# Designing an antibody against an NAD(P)H-dependent oxidoreductase

Target, an NAD(P)H-dependent oxidoreductase from Actinomycetes (residues unprefixed): MAHISTAHLTEHTEEQAAAAALRGELIDEFVNASAYLYTVPMYNLTMPSVFKAWLDQIVVVGRTVRPAPAAGRPAVLISARGGSYGPEAPYHGFDYVVPTLEAILGRAELLSLDVATVVPELTLAPHTASMAPLLPKHAASMAEAHDRARYLATALTKVAA

Starting antibody Fv (heavy chain H:, light chain L:, each numbered sequentially): VH: QVQLQQSGPELVRPGVSVKISCKGSGYDFTNYKMHWVKQSHAKSLEWIGVFVPRSDYTNYNQKFKGRATMTVDKSSSTAYMELARLTSEDSAIYYCARTLGDYSPNKALAYWGQGTSVTVSS VL: DIVLTQSPASLAVSLGQRATISCRASESIFSSGYYSLNWFQQKPGQPPKLLISAASTLKSGVPARFIGSGSGTDFSLNIHPVEEDDTAMYFCQQLILTLATFGGGTKLEIK

Predicted complex (target, then binder):
Amino acid sequence: MAHISTAHLTEHTEEQAAAAALRGELIDEFVNASAYLYTVPMYNLTMPSVFKAWLDQIVVVGRTVRPAPAAGRPAVLISARGGSYGPEAPYHGFDYVVPTLEAILGRAELLSLDVATVVPELTLAPHTASMAPLLPKHAASMAEAHDRARYLATALTKVAA
Amino acid sequence: QVQLQQSGPELVRPGVSVKISCKGSGYDFTNYKMHWVKQSHAKSLEWIGVFVPRSDYTNYNQKFKGRATMTVDKSSSTAYMELARLTSEDSAIYYCARTLGDYSPNKALAYWGQGTSVTVSS
Amino acid sequence: DIVLTQSPASLAVSLGQRATISCRASESIFSSGYYSLNWFQQKPGQPPKLLISAASTLKSGVPARFIGSGSGTDFSLNIHPVEEDDTAMYFCQQLILTLATFGGGTKLEIK
Repeated sequence: MAHISTAHLTEHTEEQAAAAALRGELIDEFVNASAYLYTVPMYNLTMPSVFKAWLDQIVVVGRTVRPAPAAGRPAVLISARGGSYGPEAPYHGFDYVVPTLEAILGRAELLSLDVATVVPELTLAPHTASMAPLLPKHAASMAEAHDRARYLATALTKVAA
Repeated sequence: QVQLQQSGPELVRPGVSVKISCKGSGYDFTNYKMHWVKQSHAKSLEWIGVFVPRSDYTNYNQKFKGRATMTVDKSSSTAYMELARLTSEDSAIYYCARTLGDYSPNKALAYWGQGTSVTVSS
Repeated sequence: DIVLTQSPASLAVSLGQRATISCRASESIFSSGYYSLNWFQQKPGQPPKLLISAASTLKSGVPARFIGSGSGTDFSLNIHPVEEDDTAMYFCQQLILTLATFGGGTKLEIK
């Protein structure tokens, strides 16, 4: 009885310590970086659950927020989506990835990064027959995204230097 | 409301330094980036750099790197820009400018100081 | 760095007519769901005054006769109808990743 209880308790304590050490490593990686690149596709109108789990680990009062040691550092957010969410699209206003991440990553009260966003759209169009009329818009979106990503990569290199 | 009050005109000899102040009022000074901009006699506007009060992060236009030094005094809500080794080409009006907001889409340089005239006489 | 090319360098427009000022960016300036292109007015002896942010968003207190538009790399400021008080220099400006650049300016005169 006592040996089983002690071993079980020790295993839980060691698992808790390993989880805290991993969180500390994630926070240290964030704080020590000079620039940031995030690829966060839209899944079901919002960010992937794994990305949100990472955010919840690194948004910490006293470490990354109040104080915000990374404030002003450049960040590039790349968020691909199967559909279209721009001003002329039927689903305009239903992107909950970019506005949410701009707030968490960019607000002065939070992480306070300087965020620039690249948004490739209509990524389902090449693989969806009913979207064939949208192929020109998809091609334009991809071309703009590639040009912008090249520019932003160059800009990140200059800031980090 | 938001006001940026700059220090007065400077008349200096070549080779010396000048330090310009910009006092912010009407807002939480640490929540907004402060930019510095030069306007030459040709009316062209040239970006000098940005200071982020919350982290002391700085970024300089390569043309001014090593000559310009931006600092802040958070307790007095005052930004400073020091320009070293002045020549006649540095004779210009220097502005401080604050962003419209603290993140996208409100990053435009919305609030400007009155400008500080610097004259470098040879 | 992004280069902003304004045209024309100057123009004269009759009172009540339309003034059109163009700004072309060397690279796309799309950022965070908007174009990071701003328009400023500067009268003699004064600092620049923000008119338009995010290519088309009118700053509070600026008359609705100032209209910003454009996309990709091509942007314009339209002033209609022009008024006497519009005699000024006009600048476009971009700000991405805390890097700022300005257009060369356009002088507007009212005939």

All structures and binding changes here are computed predictions, not measurements.

## Trial 1

Problem: L:Ile29 in CDR-L1 grazes the target's Arg148. What does L:I29Y do?

Solution: Predicted affinity is about the same, so the starting design remains the parent, the running best on which swaps are made. Tyrosine contacts Ala116 and Arg148 and hydrogen-bonds to Thr117's backbone, without evident benefit.

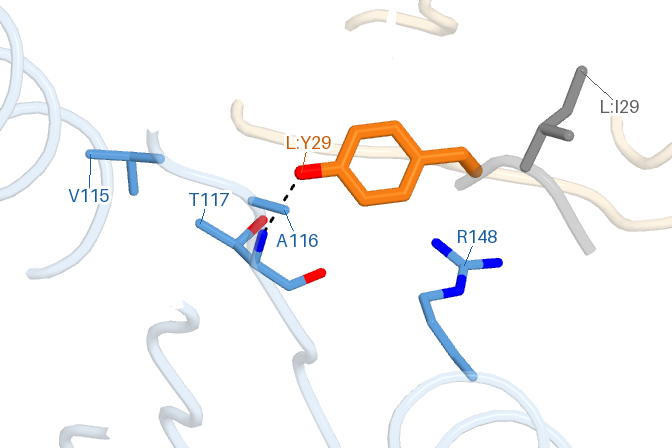
L:I29Y beside Ala116, Thr117 and Arg148, with the old side chain gray, the new one orange and target residues blue. The close-ups each come from a single predicted structure, whose polar contacts are dashed; a bond that most other predictions lack is treated as absent in the text.

## Trial 2

Problem: H:Tyr57 in CDR-H2 rests against Gly72 and Arg73. How does H:Y57N fare?

Solution: The modelled interaction holds steady, and the parent stays. Asparagine hydrogen-bonds to Ala71's backbone, perhaps offsetting the lost ring contacts.

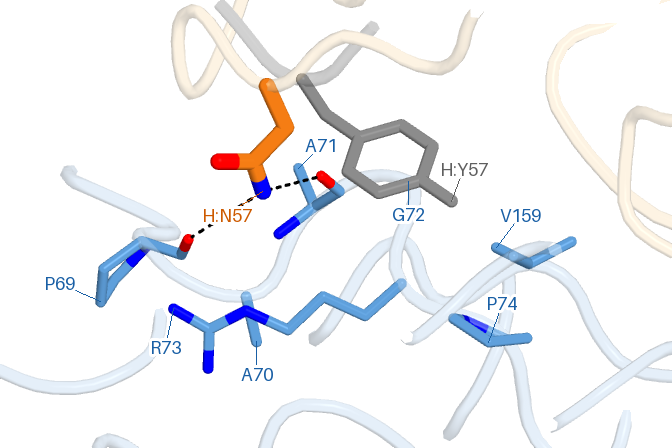
H:Y57N near Ala71, Gly72 and Arg73.

## Trial 3

Problem: H:Tyr57 touches Gly72 and Arg73, while the backbone of L:Phe30 in CDR-L1 hydrogen-bonds to Arg148. What follows from H:Y57F with L:F30Y?

Solution: Predicted binding is essentially unchanged, and neither swap is kept. H:Phe57 extends its contacts to Pro74 and Val159, and L:Tyr30 retains the backbone bond. Neither hydroxyl seems decisive.

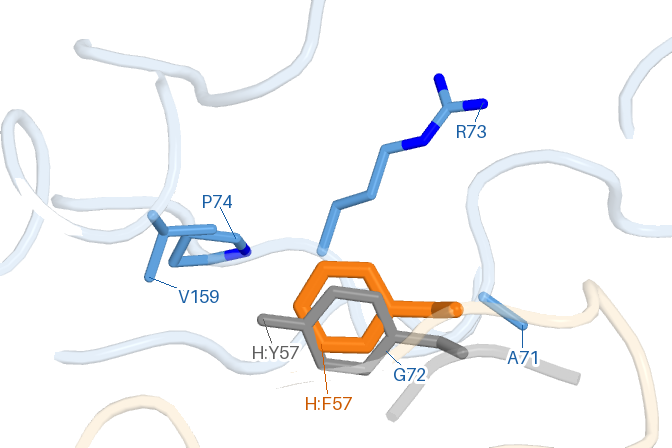
H:Y57F among Gly72, Arg73, Pro74 and Val159.

## Trial 4

Problem: L:Tyr34 in CDR-L1 has no consistent target contact. What is the effect of L:Y34D?

Solution: The variant is expected to be a stronger binder and becomes the parent. Aspartate also lacks a stable partner, so contacts do not explain the gain. Longer-range attraction to Arg148 is one possibility.

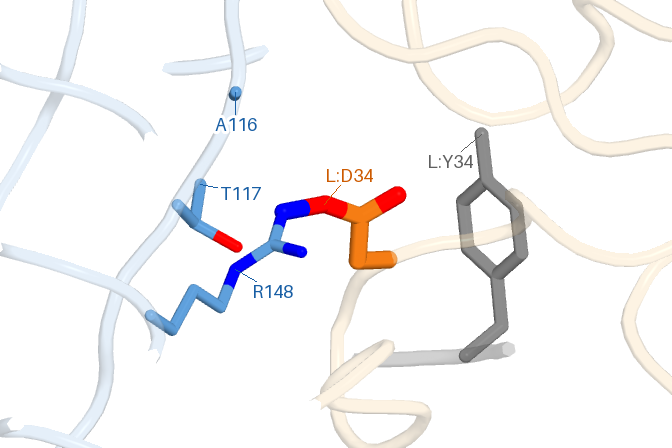
L:Y34D with Ala116, Thr117 and Arg148.

## Trial 5

Problem: L:Leu97 in CDR-L3 sits against Pro74, Ala116 and Leu152. What happens with L:L97D?

Solution: Predicted affinity is far lower, and the swap is dropped. The variant cannot be placed reliably, leaving its contacts unknown. Burying a charge in this hydrophobic patch is probably costly.

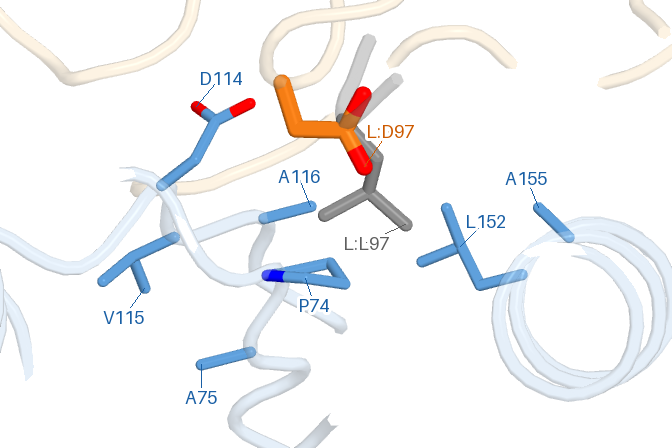
L:L97D, overlaid on the parent's pose, near Pro74, Ala116 and Leu152.

## Trial 6

Problem: H:Ser55 in CDR-H2 hydrogen-bonds to Ala71's backbone, and L:Phe30 now lies against Glu144 and Arg148. How do H:S55V and L:F30V fare together?

Solution: The modelled interface deteriorates, so the parent stands. H:Val55 touches Ala71 without the hydrogen bond, L:Val30 only brushes its neighbours, and H:Lys33 loses its salt bridge to Asp114. Either branched side chain may fit poorly, but their effects cannot be separated.

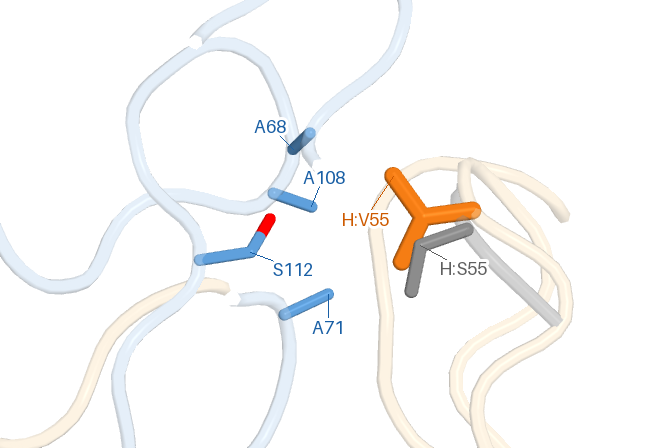
H:S55V near Ala68, Ala71 and Ala108, with the parent overlaid on the new pose.

## Trial 7

Problem: H:Arg54 in CDR-H2 touches Ala71 and hydrogen-bonds to Ala108's backbone. H:Tyr103 in CDR-H3 covers Glu102, Ala103, Gly106 and Arg107. What do H:R54P and H:Y103R do?

Solution: This design is predicted to bind much more weakly and is discarded. Proline still touches Ala71 but cannot donate the hydrogen bond. H:Arg103 forms a salt bridge with Glu109 yet lies against the positive Arg107. The missing bond, charge repulsion or both may be responsible.

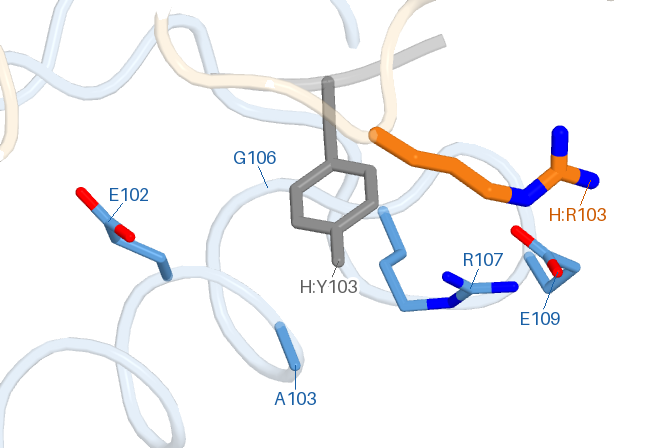
H:Y103R beside Glu102, Arg107 and Glu109.

## Trial 8

Problem: L:Phe30 contacts Glu144 and Arg148. What does L:F30Y do alone?

Solution: Predicted affinity hardly moves, and the parent remains. Tyrosine keeps the Glu144 contact and hydrogen-bonds to Arg148 through its own backbone, suggesting that either ring serves.

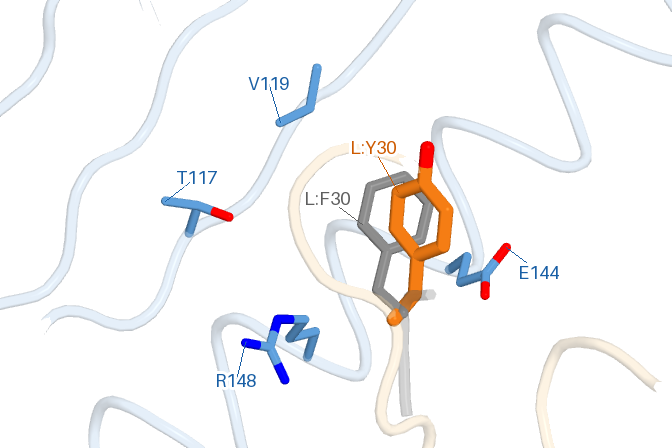
L:F30Y near Glu144 and Arg148.

## Trial 9

Problem: H:Tyr103 lies across Glu102, Ala103, Gly106 and Arg107, while L:Thr98 in CDR-L3 skims Asp114 and Val159. What comes of H:Y103S with L:T98W?

Solution: The modelled interaction is about as strong as before, and neither swap is kept. H:Ser103 touches Arg107 and hydrogen-bonds to Ala108's backbone, while L:Trp98 meets Pro74 and hydrogen-bonds to Asp114. These additions may balance the lost tyrosine contacts.

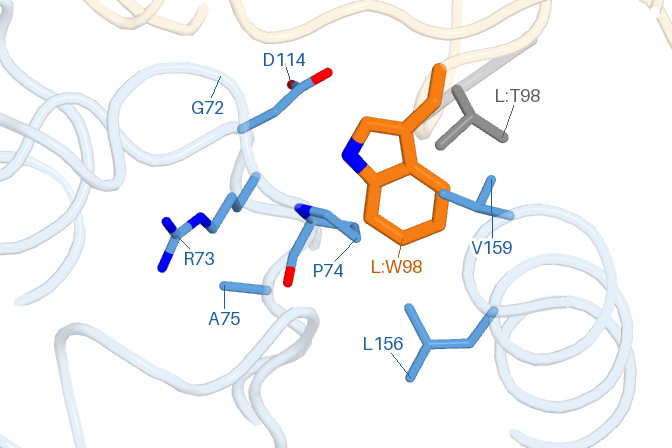
L:T98W beside Pro74, Asp114 and Val159.

## Trial 10

Problem: In CDR-H2, H:Ser55 hydrogen-bonds to Ala71's backbone and H:Asn59 just reaches Val159. How do H:S55G and H:N59L fare?

Solution: The modelled interface improves, and both swaps enter the parent. Glycine gives up the hydrogen bond, while leucine settles against Val159. H:Tyr57 gains a hydrogen bond to Val159's backbone, and H:Arg54 a salt bridge to Glu109. Hydrophobic contact and a more adaptable loop may both help, though neither swap is tested alone.

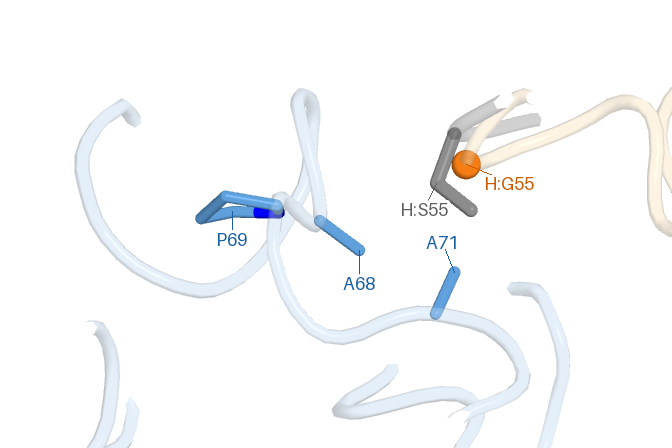
H:S55G near Ala68, Pro69 and Ala71.

## Trial 11

Problem: In CDR-H3, H:Tyr103 contacts Glu102, Ala103, Gly106 and Arg107, and H:Ser104 grazes Glu102 and Val115. What happens with H:Y103F and H:S104R?

Solution: The modelled interaction gets much weaker, so the parent stays. H:Arg104 forms a salt bridge with Glu102, but H:Phe103 loses Gly106, and the recently gained bonds to Glu109 and Val159 disappear. The bulky arginine or the missing hydroxyl may shift the heavy chain's fit.

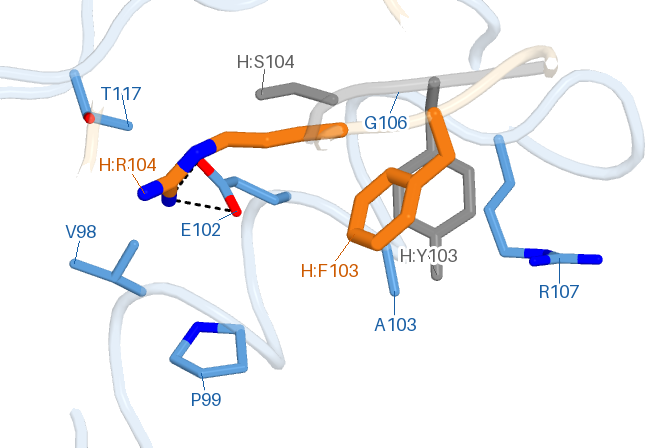
H:Y103F and H:S104R with Glu102, Ala103, Gly106 and Arg107.

## Trial 12

Problem: L:Ser31 in CDR-L1 touches Arg148, and L:Leu97 meets Pro74, Ala116, Leu152 and Leu156. What do L:S31N and L:L97V do?

Solution: The variant is expected to be a weaker binder and is set aside. Asparagine adds hydrogen bonds to Arg148 and Thr117's backbone, but valine no longer reaches Leu156. An underfilled hydrophobic patch would agree with Trial 5, although asparagine could also contribute, since nearby L:Ile29 loses its backbone bond to Arg148.

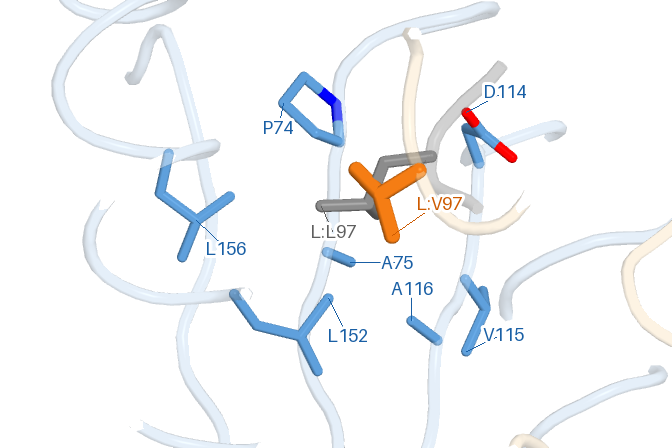
L:L97V among Pro74, Ala116, Leu152 and Leu156.

## Trial 13

Problem: In CDR-L1, L:Ser31 rests on Arg148 and L:Tyr35 on Pro87. What follows from L:S31K with L:Y35R?

Solution: Predicted affinity is lower, and the parent is retained. Lysine forms a salt bridge with Glu144, while arginine finds no lasting partner. Losing the Pro87 contact or adding positive charge near Arg148 may outweigh the new bridge.

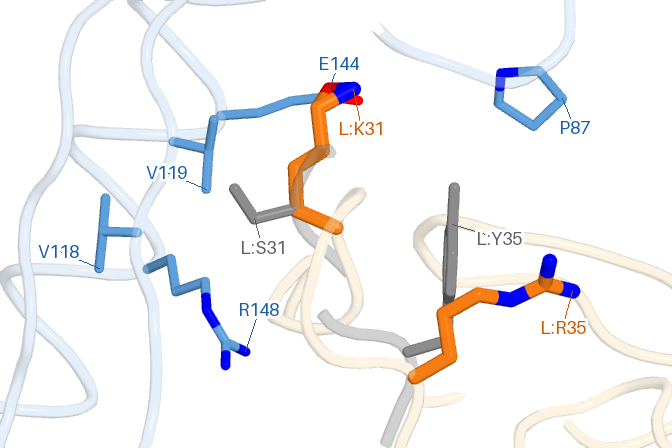
L:S31K and L:Y35R with Pro87, Glu144 and Arg148.

## Trial 14

Problem: H:Arg54 touches Ala68 and Ala71, hydrogen-bonds to Ala108's backbone and pairs with Glu109. H:Lys107 in CDR-H3 pairs with Asp114 and hydrogen-bonds to Val115's backbone. How do H:R54N and H:K107L fare?

Solution: The design is predicted to bind more tightly, and both swaps are kept. Asparagine preserves the Ala108 bond and adds one to Ser112, while leucine only brushes Asp114. Both salt bridges vanish, as does that between H:Lys33 and Asp114, and CDR-L1 gains contacts. Those bridges perhaps did little to repay the cost of shedding water, but neither swap can be credited alone.

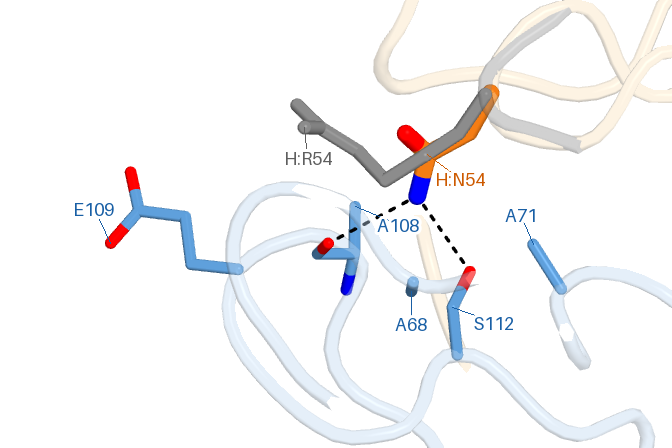
H:R54N near Ala71, Ala108, Glu109 and Ser112.

## What this target wants

The best design carries L:Y34D, H:S55G, H:N59L, H:R54N and H:K107L, and its predicted affinity is far higher than the starting design's.

Final sequence: VH: QVQLQQSGPELVRPGVSVKISCKGSGYDFTNYKMHWVKQSHAKSLEWIGVFVPNGDYTLYNQKFKGRATMTVDKSSSTAYMELARLTSEDSAIYYCARTLGDYSPNLALAYWGQGTSVTVSS VL: DIVLTQSPASLAVSLGQRATISCRASESIFSSGDYSLNWFQQKPGQPPKLLISAASTLKSGVPARFIGSGSGTDFSLNIHPVEEDDTAMYFCQQLILTLATFGGGTKLEIK

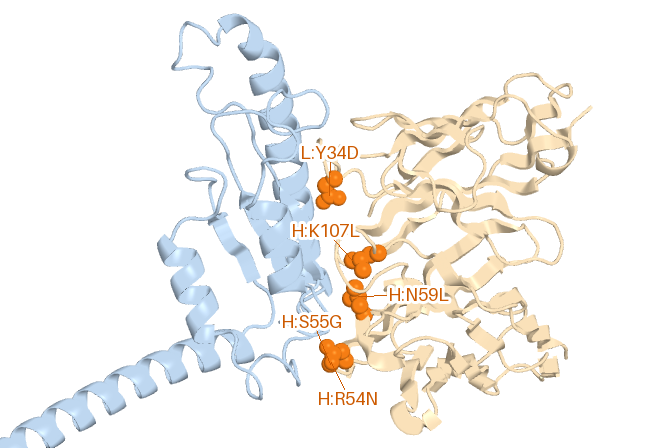
The final complex, with the target pale blue, the binder pale orange and the changed side chains as orange spheres.

The predictions favor a leucine-sized hydrophobic side chain at L:97, against Pro74, Ala116, Leu152 and Leu156. They also favor aspartate at L:34, the only gain traced to a single swap. In the final model, it forms a salt bridge with Arg148 and a hydrogen bond with Thr117.

Paired swaps more tentatively support a neutral hydrogen-bond donor at H:54 for Ala108 and Ser112, a small residue at H:55, a hydrophobic one at H:59 for Val159, and leucine at H:107. H:Tyr103 covers the surface around Gly106 and Arg107, though serine is tolerated alongside L:T98W. H:57 is permissive, and L:30 accepts phenylalanine or tyrosine.

The predictions strongly disfavor aspartate at L:97. With less certainty, they argue against valine at L:97, L:30 or H:55, proline at H:54, and added positive charge at H:103, H:104, L:31 or L:35. Every variant that introduces arginine or lysine gains a salt bridge yet is predicted to bind more weakly, so fit appears to matter more here than extra charge pairs.